Q: A phenylalanine sits in a loop between helices on our target, an Hpt domain-containing protein from Pannonibacter. The binder is a nanobody, and both chains are numbered sequentially, without an antibody scheme.

Target: MALAADEEAAFDRDRYGPTPPVRRAQLAEATFGNRDLEQEVLRLFLTQSQTLVCRLGDVEAAPERADLVHTLKGSARAIGADRLAGVCETVEAELRAGEAPAMLTLVSLVEEAQDYIRRVLLA

Starting nanobody: EVQLVESGGGLVQPGRSLTLSCAASGFTGIPFVMGWYRQAPGKQRELVAAIHKENTNYADSVKGRFTISRDNAKNSIYLQMNSLRPEDTALYYCAAKQSIFGPIYWGQGTQVTVSS

Predicted starting complex, target first:
Amino acid sequence: MALAADEEAAFDRDRYGPTPPVRRAQLAEATFGNRDLEQEVLRLFLTQSQTLVCRLGDVEAAPERADLVHTLKGSARAIGADRLAGVCETVEAELRAGEAPAMLTLVSLVEEAQDYIRRVLLA
Amino acid sequence: EVQLVESGGGLVQPGRSLTLSCAASGFTGIPFVMGWYRQAPGKQRELVAAIHKENTNYADSVKGRFTISRDNAKNSIYLQMNSLRPEDTALYYCAAKQSIFGPIYWGQGTQVTVSS
């Protein structure tokens, strides 16, 4: 079921509050206004984020983990996943400083974004 | 170093045609998406046309009059502007993204003025 743009915004506010997992205006900017490209970008984010999270579970060295989180941060910003990007920035800094990273919070926000995206793609 | 260089702007009469060119350099391969934006005095920058692979999209105000095209061998895009109107007067910017999640790169802009 496809919704009109203002109905989509109201649906997002009702379900996710004022800060949904993905900011739709940023997604539109990232795709130069192409709606089919928006779906392609979202599908690619699902694949990339899952690959990065899996690699984060496999890699122990803090600098390599920080690089993976840095890549995830960039992808999150590009699609308007602002909360995830913010946690990525924090976790990247913690890893580079030798501090205990908030990895469970990062994984939780990745899963939240992925779930939101799957709902958008099925609609 | 990534660069986008626009050309082809100028002063034209209403109803006439103009072709803008944008040459991209410093990108790794073919940019993910390229397009044209414009900004008239006192207004926000707005999308005019974009191209990704063979997929194109246009602002409603230019559909049927403007055509975007790409020459992958030259890493260039073009905007054919037909039936120009005074409201098309603006600074036209080339824009591109290297990769799907990367930043938007902007050119310096080329002025199009449609006036009698």
């Amino acid at each position: 079921m496809a919704l009109a743009a203002d109905e989509e915004a109201a649906f997002d506010r009702d379900r996710y509050g004022p800060t949904p997992p993905v900011r739709r205006a940023q997604l539109a900017e990232a795709t130069f206004g192409n709606r089919d490209l928006e779906q392609e970008v979202l599908r690619l984010f699902l694949t990339q984020s899952q690959t990065l999270v899996c690699r984060l579970g496999d890699v122990e060295a803090a600098p390599e983990r920080a690089d993976l989180v840095h890549t995830l941060k960039g992808s999150a910003r590009a699609i308007g996943a602002d909360r995830l990007a913010g946690v990525c920035e924090t976790v990247e800094a913690e890893l580079r400083a030798g501090e205990a990273p908030a990895m469970l919070t990062l994984v939780s926000l990745v899963e939240e974004a992925q779930d939101y995206i799957r709902r958008v793609l099925l609609a | 170093e990534v660069q986008l260089v626009e050309s082809g702007g100028g002063l034209v009469q209403p109803g006439r045609s103009l072709t803008l060119s944008c040459a991209a350099s410093g990108f790794t391969g073919i940019p993910f998406v390229m397009g044209w934006y414009r900004q008239a005095p006192g207004k926000q920058r707005e999308l005019v046309a974009a191209i990704h692979k063979e997929n194109t999209n246009y602002a409603d105000s230019v559909k049927g009059r403007f055509t975007i095209s790409r020459d992958n061998a030259k890493n260039s895009i073009y905007l054919q502007m037909n039936s120009l109107r005074p409201e098309d007067t603006a600074l036209y910017y080339c824009a591109a993204k290297q990769s799907i999640f990367g930043p938007i790169y902007w050119g310096q802009g080329t002025q199009v003025t449609v006036s009698s």

How does the nanobody meet that phenylalanine?

A: Every structure and binding outcome here is predicted, and none is measured. The phenylalanine, target F32, lies among binder V33, Y37, L47, A50, A95, K97 and I104. Nearby, the binder's CDR2 makes polar contacts with the target's loop and E40, while CDR3 reaches across its helices.

Q: The binder has its own F32, in CDR1. Real talk, is F32→L bad news for binding?

A: No, good news: predicted binding rises. Leucine rests against target L37, as the ring does. Elsewhere, binder N55 gains a backbone hydrogen bond to target N34 and contact with D36, while binder F101 loses target I79. The smaller side chain may let the binder settle differently. This variant becomes the parent sequence, the basis for further edits and comparisons.

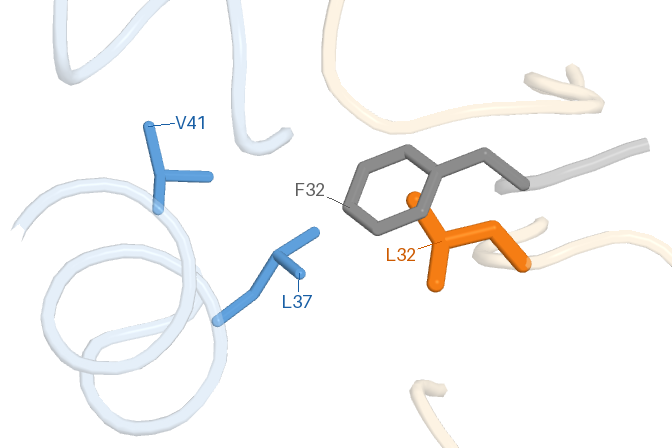
Binder F32→L near target L37 and V41, with the old side chain gray, the new one orange and target residues blue. In every panel, a dashed line is a polar contact in that particular model; only those that persist from model to model count as bonds in the text.

Q: Is the binder worse after H52→F, in CDR2, than the parent sequence is?

A: No, it is predicted to bind better. Histidine touches target L37 and E40 and hydrogen-bonds to the latter. Phenylalanine gives up that bond but keeps both contacts and adds N34 and D36, so broader packing seems to outweigh the loss. Binder N55 now bonds to target N34 through its side chain instead of its backbone, and binder F101 regains target I79. The edit is kept.

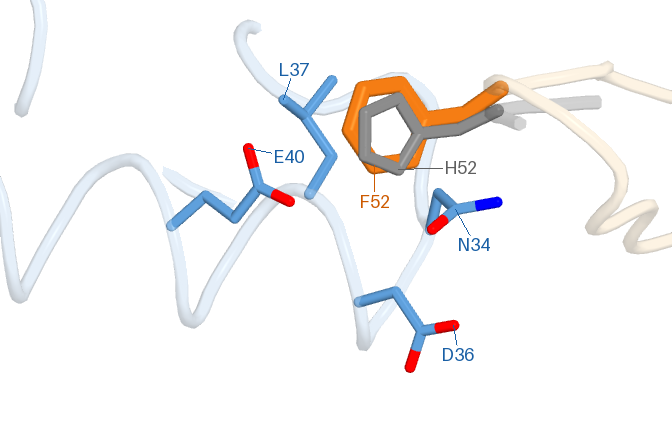
Binder H52→F beside target N34, D36, L37 and E40.

Q: Should K97→L, in CDR3, be considered a gain-of-binding variant?

A: No, it loses a great deal of predicted binding. Both side chains lie against target F32, but only lysine can hydrogen-bond to the backbone of target A30. Hydrophobic contact alone appears insufficient here, and K97 stays.

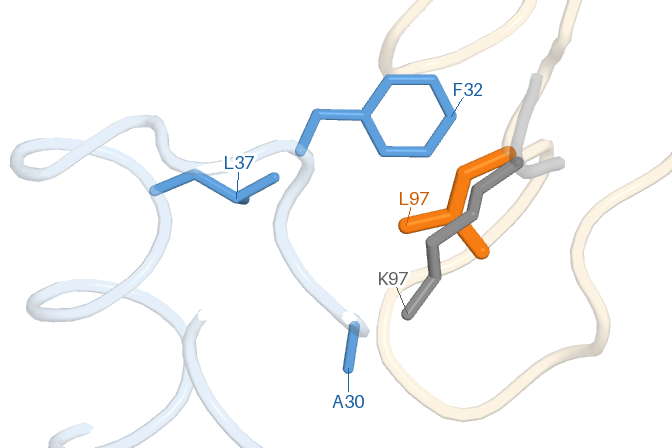
Binder K97→L with target A30, F32 and L37.

Q: Is F101→G, also in CDR3, bad news?

A: Yes, modelled binding suffers. The ring spans target L44, F45, Q48, S75, A78 and I79, whereas glycine holds no lasting contact. Leaving that largely hydrophobic patch bare probably explains the drop. Other contacts shift too: binder I100 trades target L44 for L37, and binder K97 touches target A30 without its hydrogen bond. F101 stays.

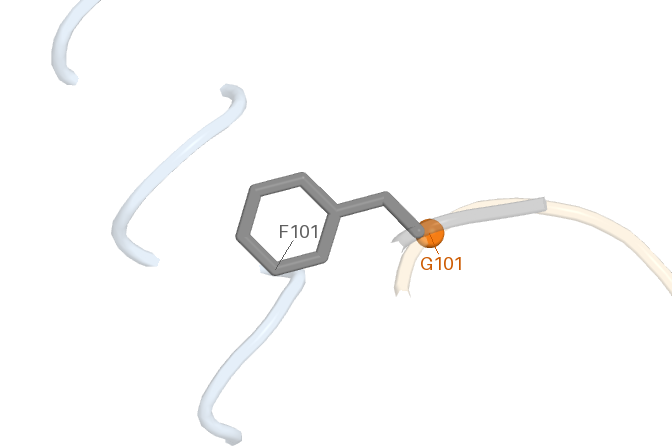
Binder F101→G, with the old binder laid onto the new pose.

Q: Does N55→S, in CDR2, make a worse binder than the parent sequence?

A: No, it is expected to bind about the same. Asparagine hydrogen-bonds to target N34 and touches D36. Serine does both, adding a backbone bond to N34 and a bond to D36. The extra bonds bring no evident benefit, perhaps because they replace bonds to water, so N55 remains.

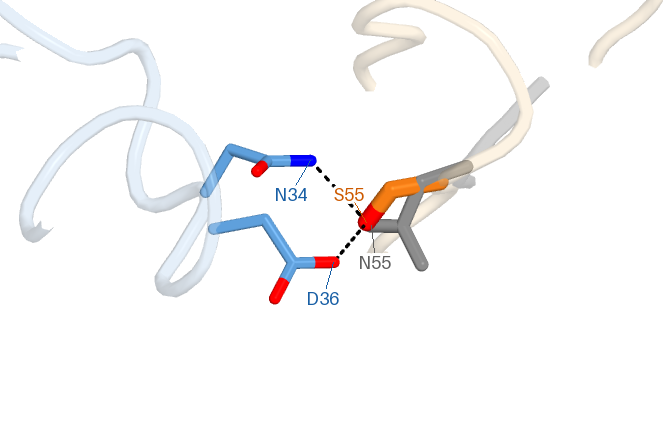
Binder N55→S next to target N34 and D36.

Q: Does V33→I, in CDR1, count as a gain of binding?

A: No, it loses binding in the prediction and is set aside. Valine and isoleucine both touch target F32 and L37, so the contacts don't explain the loss. Possibly there is little room for a longer side chain.

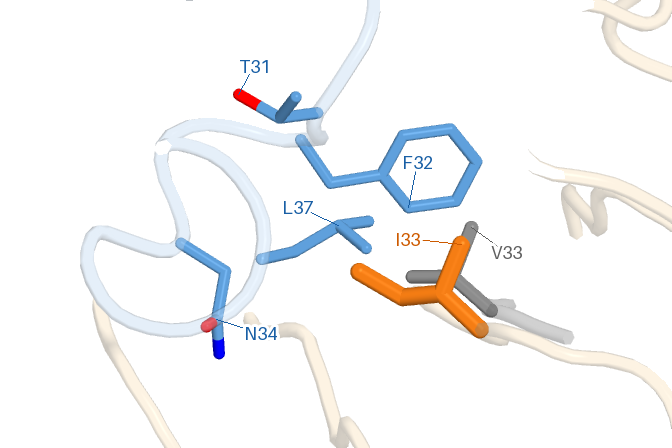
Binder V33→I among target T31, F32, N34 and L37.

Q: Real talk, does N57→Y in CDR2 spell trouble?

A: Yes, predicted binding suffers badly. Asparagine hydrogen-bonds to target N34 and to the backbone of target F32 and G33. With tyrosine, the binder cannot be placed reliably on the target. A long aromatic side chain probably cannot reproduce the compact amide's bonds, and N57 stays.

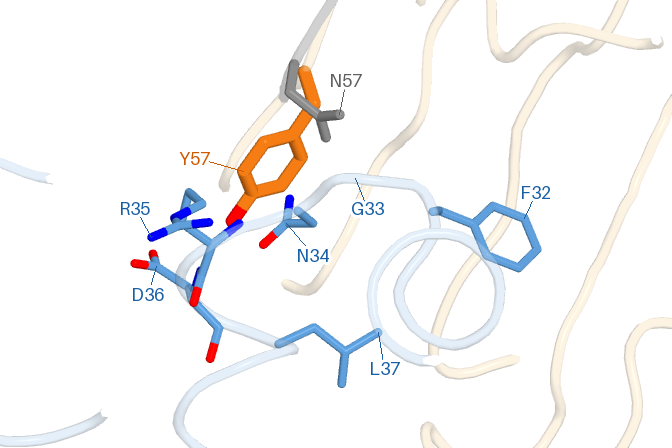
Binder N57→Y laid onto the earlier design's pose, near target F32, G33 and N34.

Q: Is the binder worse after A95→L, at the base of CDR3?

A: Yes, it is computed to bind far worse. Alanine's methyl group meets target F32, while the leucine variant has no trustworthy bound arrangement. The likely reason is that leucine takes up space the target's ring needs. The parent sequence keeps A95.

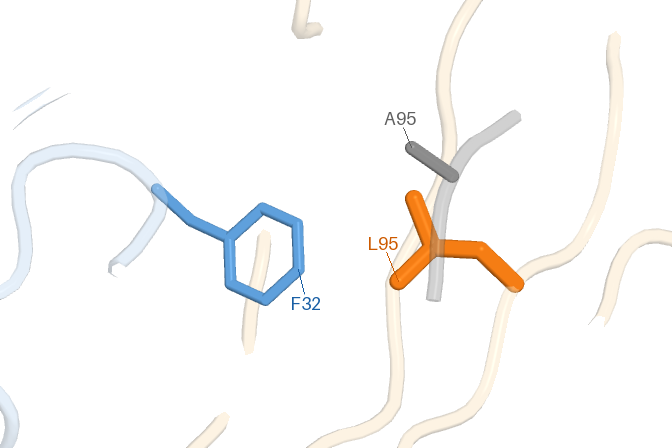
Binder A95→L beside target F32.

Q: Back at binder position 97, is K97→W a gain-of-binding variant?

A: No, predicted binding falls sharply, and the edit is dropped. Lysine touches target F32 and bonds to the A30 backbone, but tryptophan yields no dependable complex to inspect. Together with the leucine variant, this suggests a need for a slender chain with a polar, charged tip.

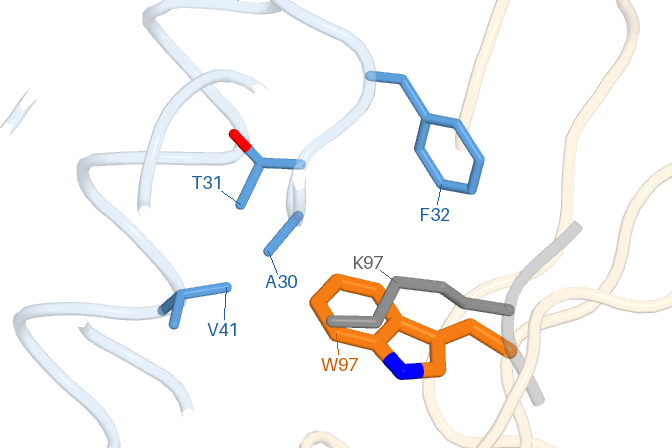
Binder K97→W with target A30, T31, F32 and V41.

Q: Is I100→P, in CDR3, bad news for binding?

A: No, good news: modelled binding rises. Isoleucine touches target V41 and L44. Proline keeps only L44, while neighboring binder F101 picks up V41. The gain may come from how that ring is seated, though the contacts don't settle it. P100 joins the parent sequence.

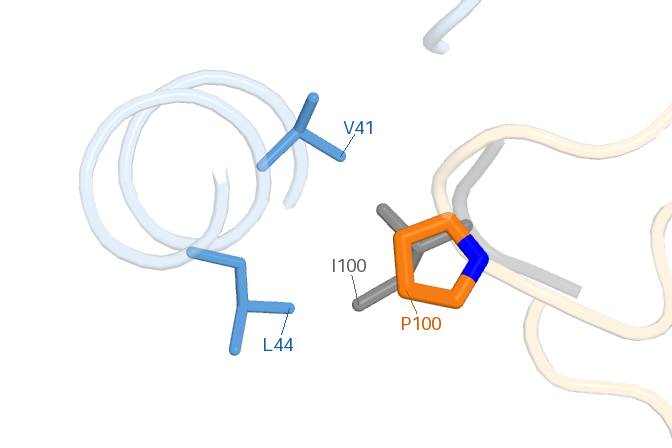
Binder I100→P against target V41 and L44.

Q: Does M34→T, in CDR1, leave the binder worse than this new parent sequence?

A: No, predicted binding is about the same. Either residue only grazes target F32, which may be why the swap matters little, although binder N55 loses contact with target D36. M34 is retained.

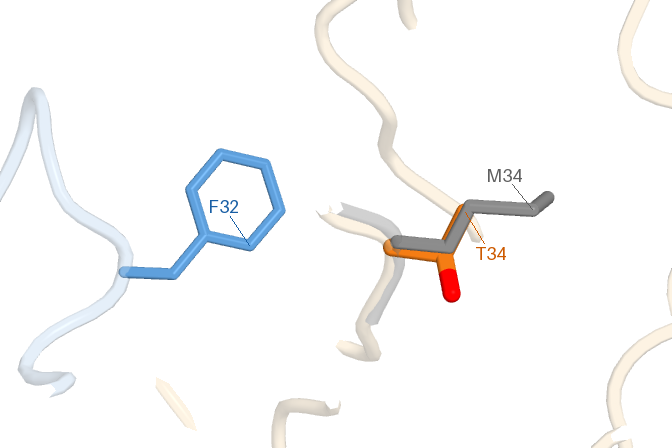
Binder M34→T near target F32.

Q: Should N57→R be considered a gain of binding?

A: No, it brings a large predicted loss and is discarded. Arginine touches target G33 and keeps the bond to its backbone, but lacks asparagine's bonds to target F32 and N34. Binder K97 also loses target A30 and F32, and binder N55 loses target D36. As with tyrosine, a larger residue seems unable to fit this loop, even though it can donate hydrogen bonds.

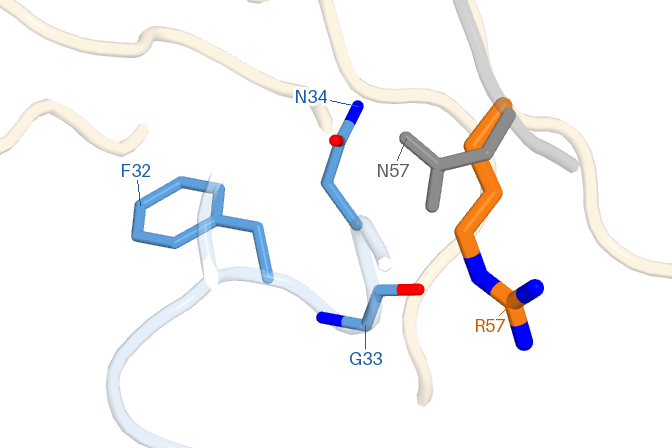
Binder N57→R alongside target F32, G33 and N34.

Q: Real talk, is K53→R in CDR2 bad news?

A: No, the prediction is neutral news. Lysine and arginine each form a salt bridge with target E40, suggesting that either positive group serves. The parent sequence keeps K53.

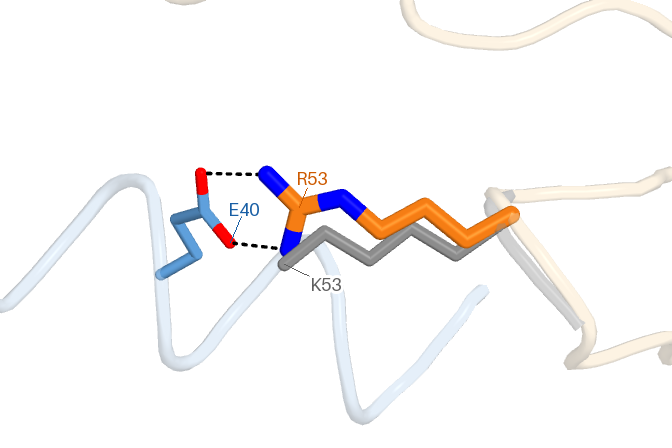
Binder K53→R with target E40.

Q: Is the binder worse after P100→F than the parent sequence is?

A: No, it is expected to bind about as well. Proline touches target L44, and phenylalanine adds L37 and V41, but binder L32 loses its own contact with target L37. These changes may cancel out. P100 stays, though its rigidity is apparently not essential.

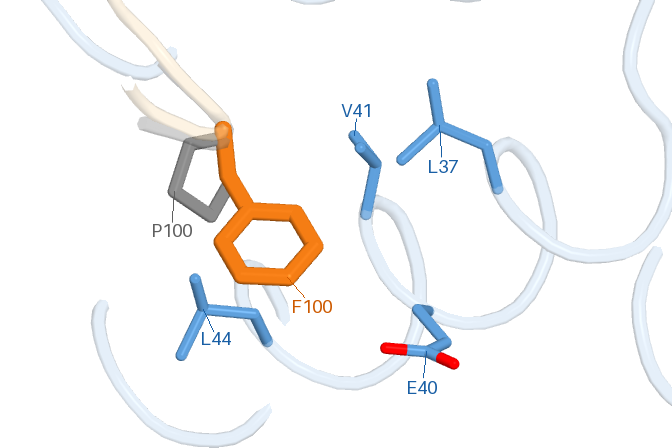
Binder P100→F near target L37, E40, V41 and L44.

Q: Does A50→F, in CDR2, qualify as a gain-of-binding variant?

A: No, computed binding drops steeply. Alanine sits against target F32, and with phenylalanine no convincing bound position emerges. As at binder position 95, added bulk probably crowds out the target's ring. A50 stays.

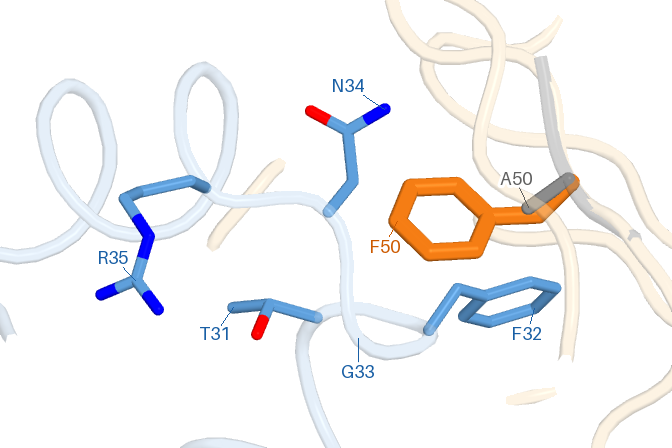
Binder A50→F laid onto the earlier design's pose, with target T31 through R35.

Q: Is F52→N bad news for binding?

A: Yes, predicted binding suffers, so F52 remains. The ring covers target N34, D36 and L37, whereas asparagine only brushes N34 and L37. Binder K53 also loses its salt bridge to target E40, binder N55 its contact with D36, and binder K97 its bond to A30. Since phenylalanine outperforms histidine too, a broad nonpolar face seems to suit this spot.

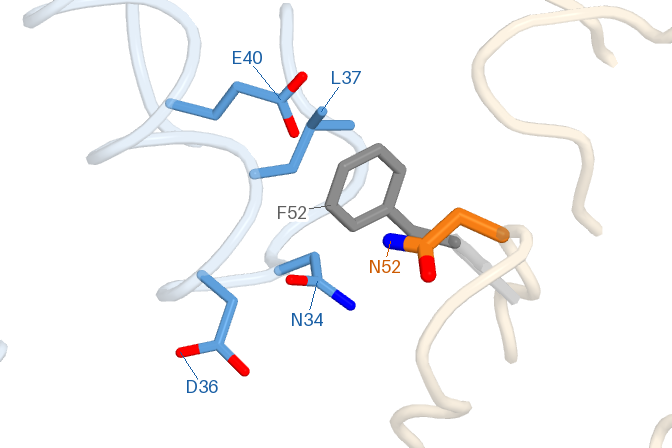
Binder F52→N beside target N34, D36, L37 and E40.

Q: Does V33→Q make a worse binder than the parent sequence?

A: Yes, it is predicted to bind far worse and is not kept. Glutamine retains valine's contacts with target F32 and L37 and even adds a hydrogen bond to the backbone of target T31, so the contacts leave the loss unexplained. Given the isoleucine result, extra length may be costly, and burying a polar amide may add to that cost.

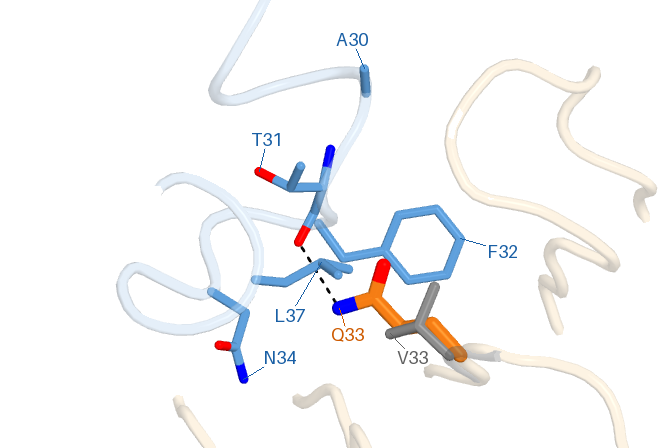
Binder V33→Q among target A30, T31, F32, N34 and L37.

Q: Which sequence comes out best overall?

A: The one carrying F32→L + H52→F + I100→P. It is predicted to bind far better than the start, with a confidently modelled interface.

Its sequence: EVQLVESGGGLVQPGRSLTLSCAASGFTGIPLVMGWYRQAPGKQRELVAAIFKENTNYADSVKGRFTISRDNAKNSIYLQMNSLRPEDTALYYCAAKQSPFGPIYWGQGTQVTVSS

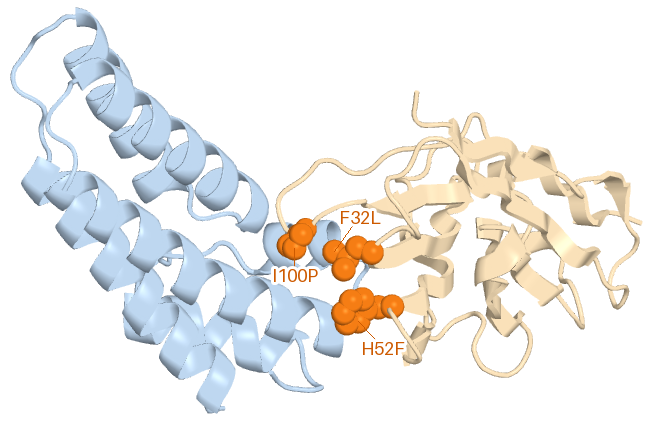
The final complex, with the target pale blue, the binder pale orange and side chains that differ from the start as orange spheres.

Q: So what does this target want from a binder?

A: The predictions favor a snug pocket for target F32, with small residues at binder positions 50 and 95 and valine at 33. Binder Y37, L47 and I104 also line it, but no variant tests them. The target's backbone nearby is best served by hydrogen bonds from binder N57 and K97.

Beyond the pocket, they favor binder L32 and F52 against target L37, proline or phenylalanine at binder position 100, and binder F101 across the hydrophobic helical patch. Binder position 53 accepts lysine or arginine opposite target E40, 55 accepts asparagine or serine, and 34 accepts methionine or threonine.

They argue against enlarging binder residues 33, 50, 57 or 95, making 97 hydrophobic, or removing the rings at 52 and 101. On this target, an added hydrogen bond is no assurance of better predicted binding, and the side chain's fit appears to matter more.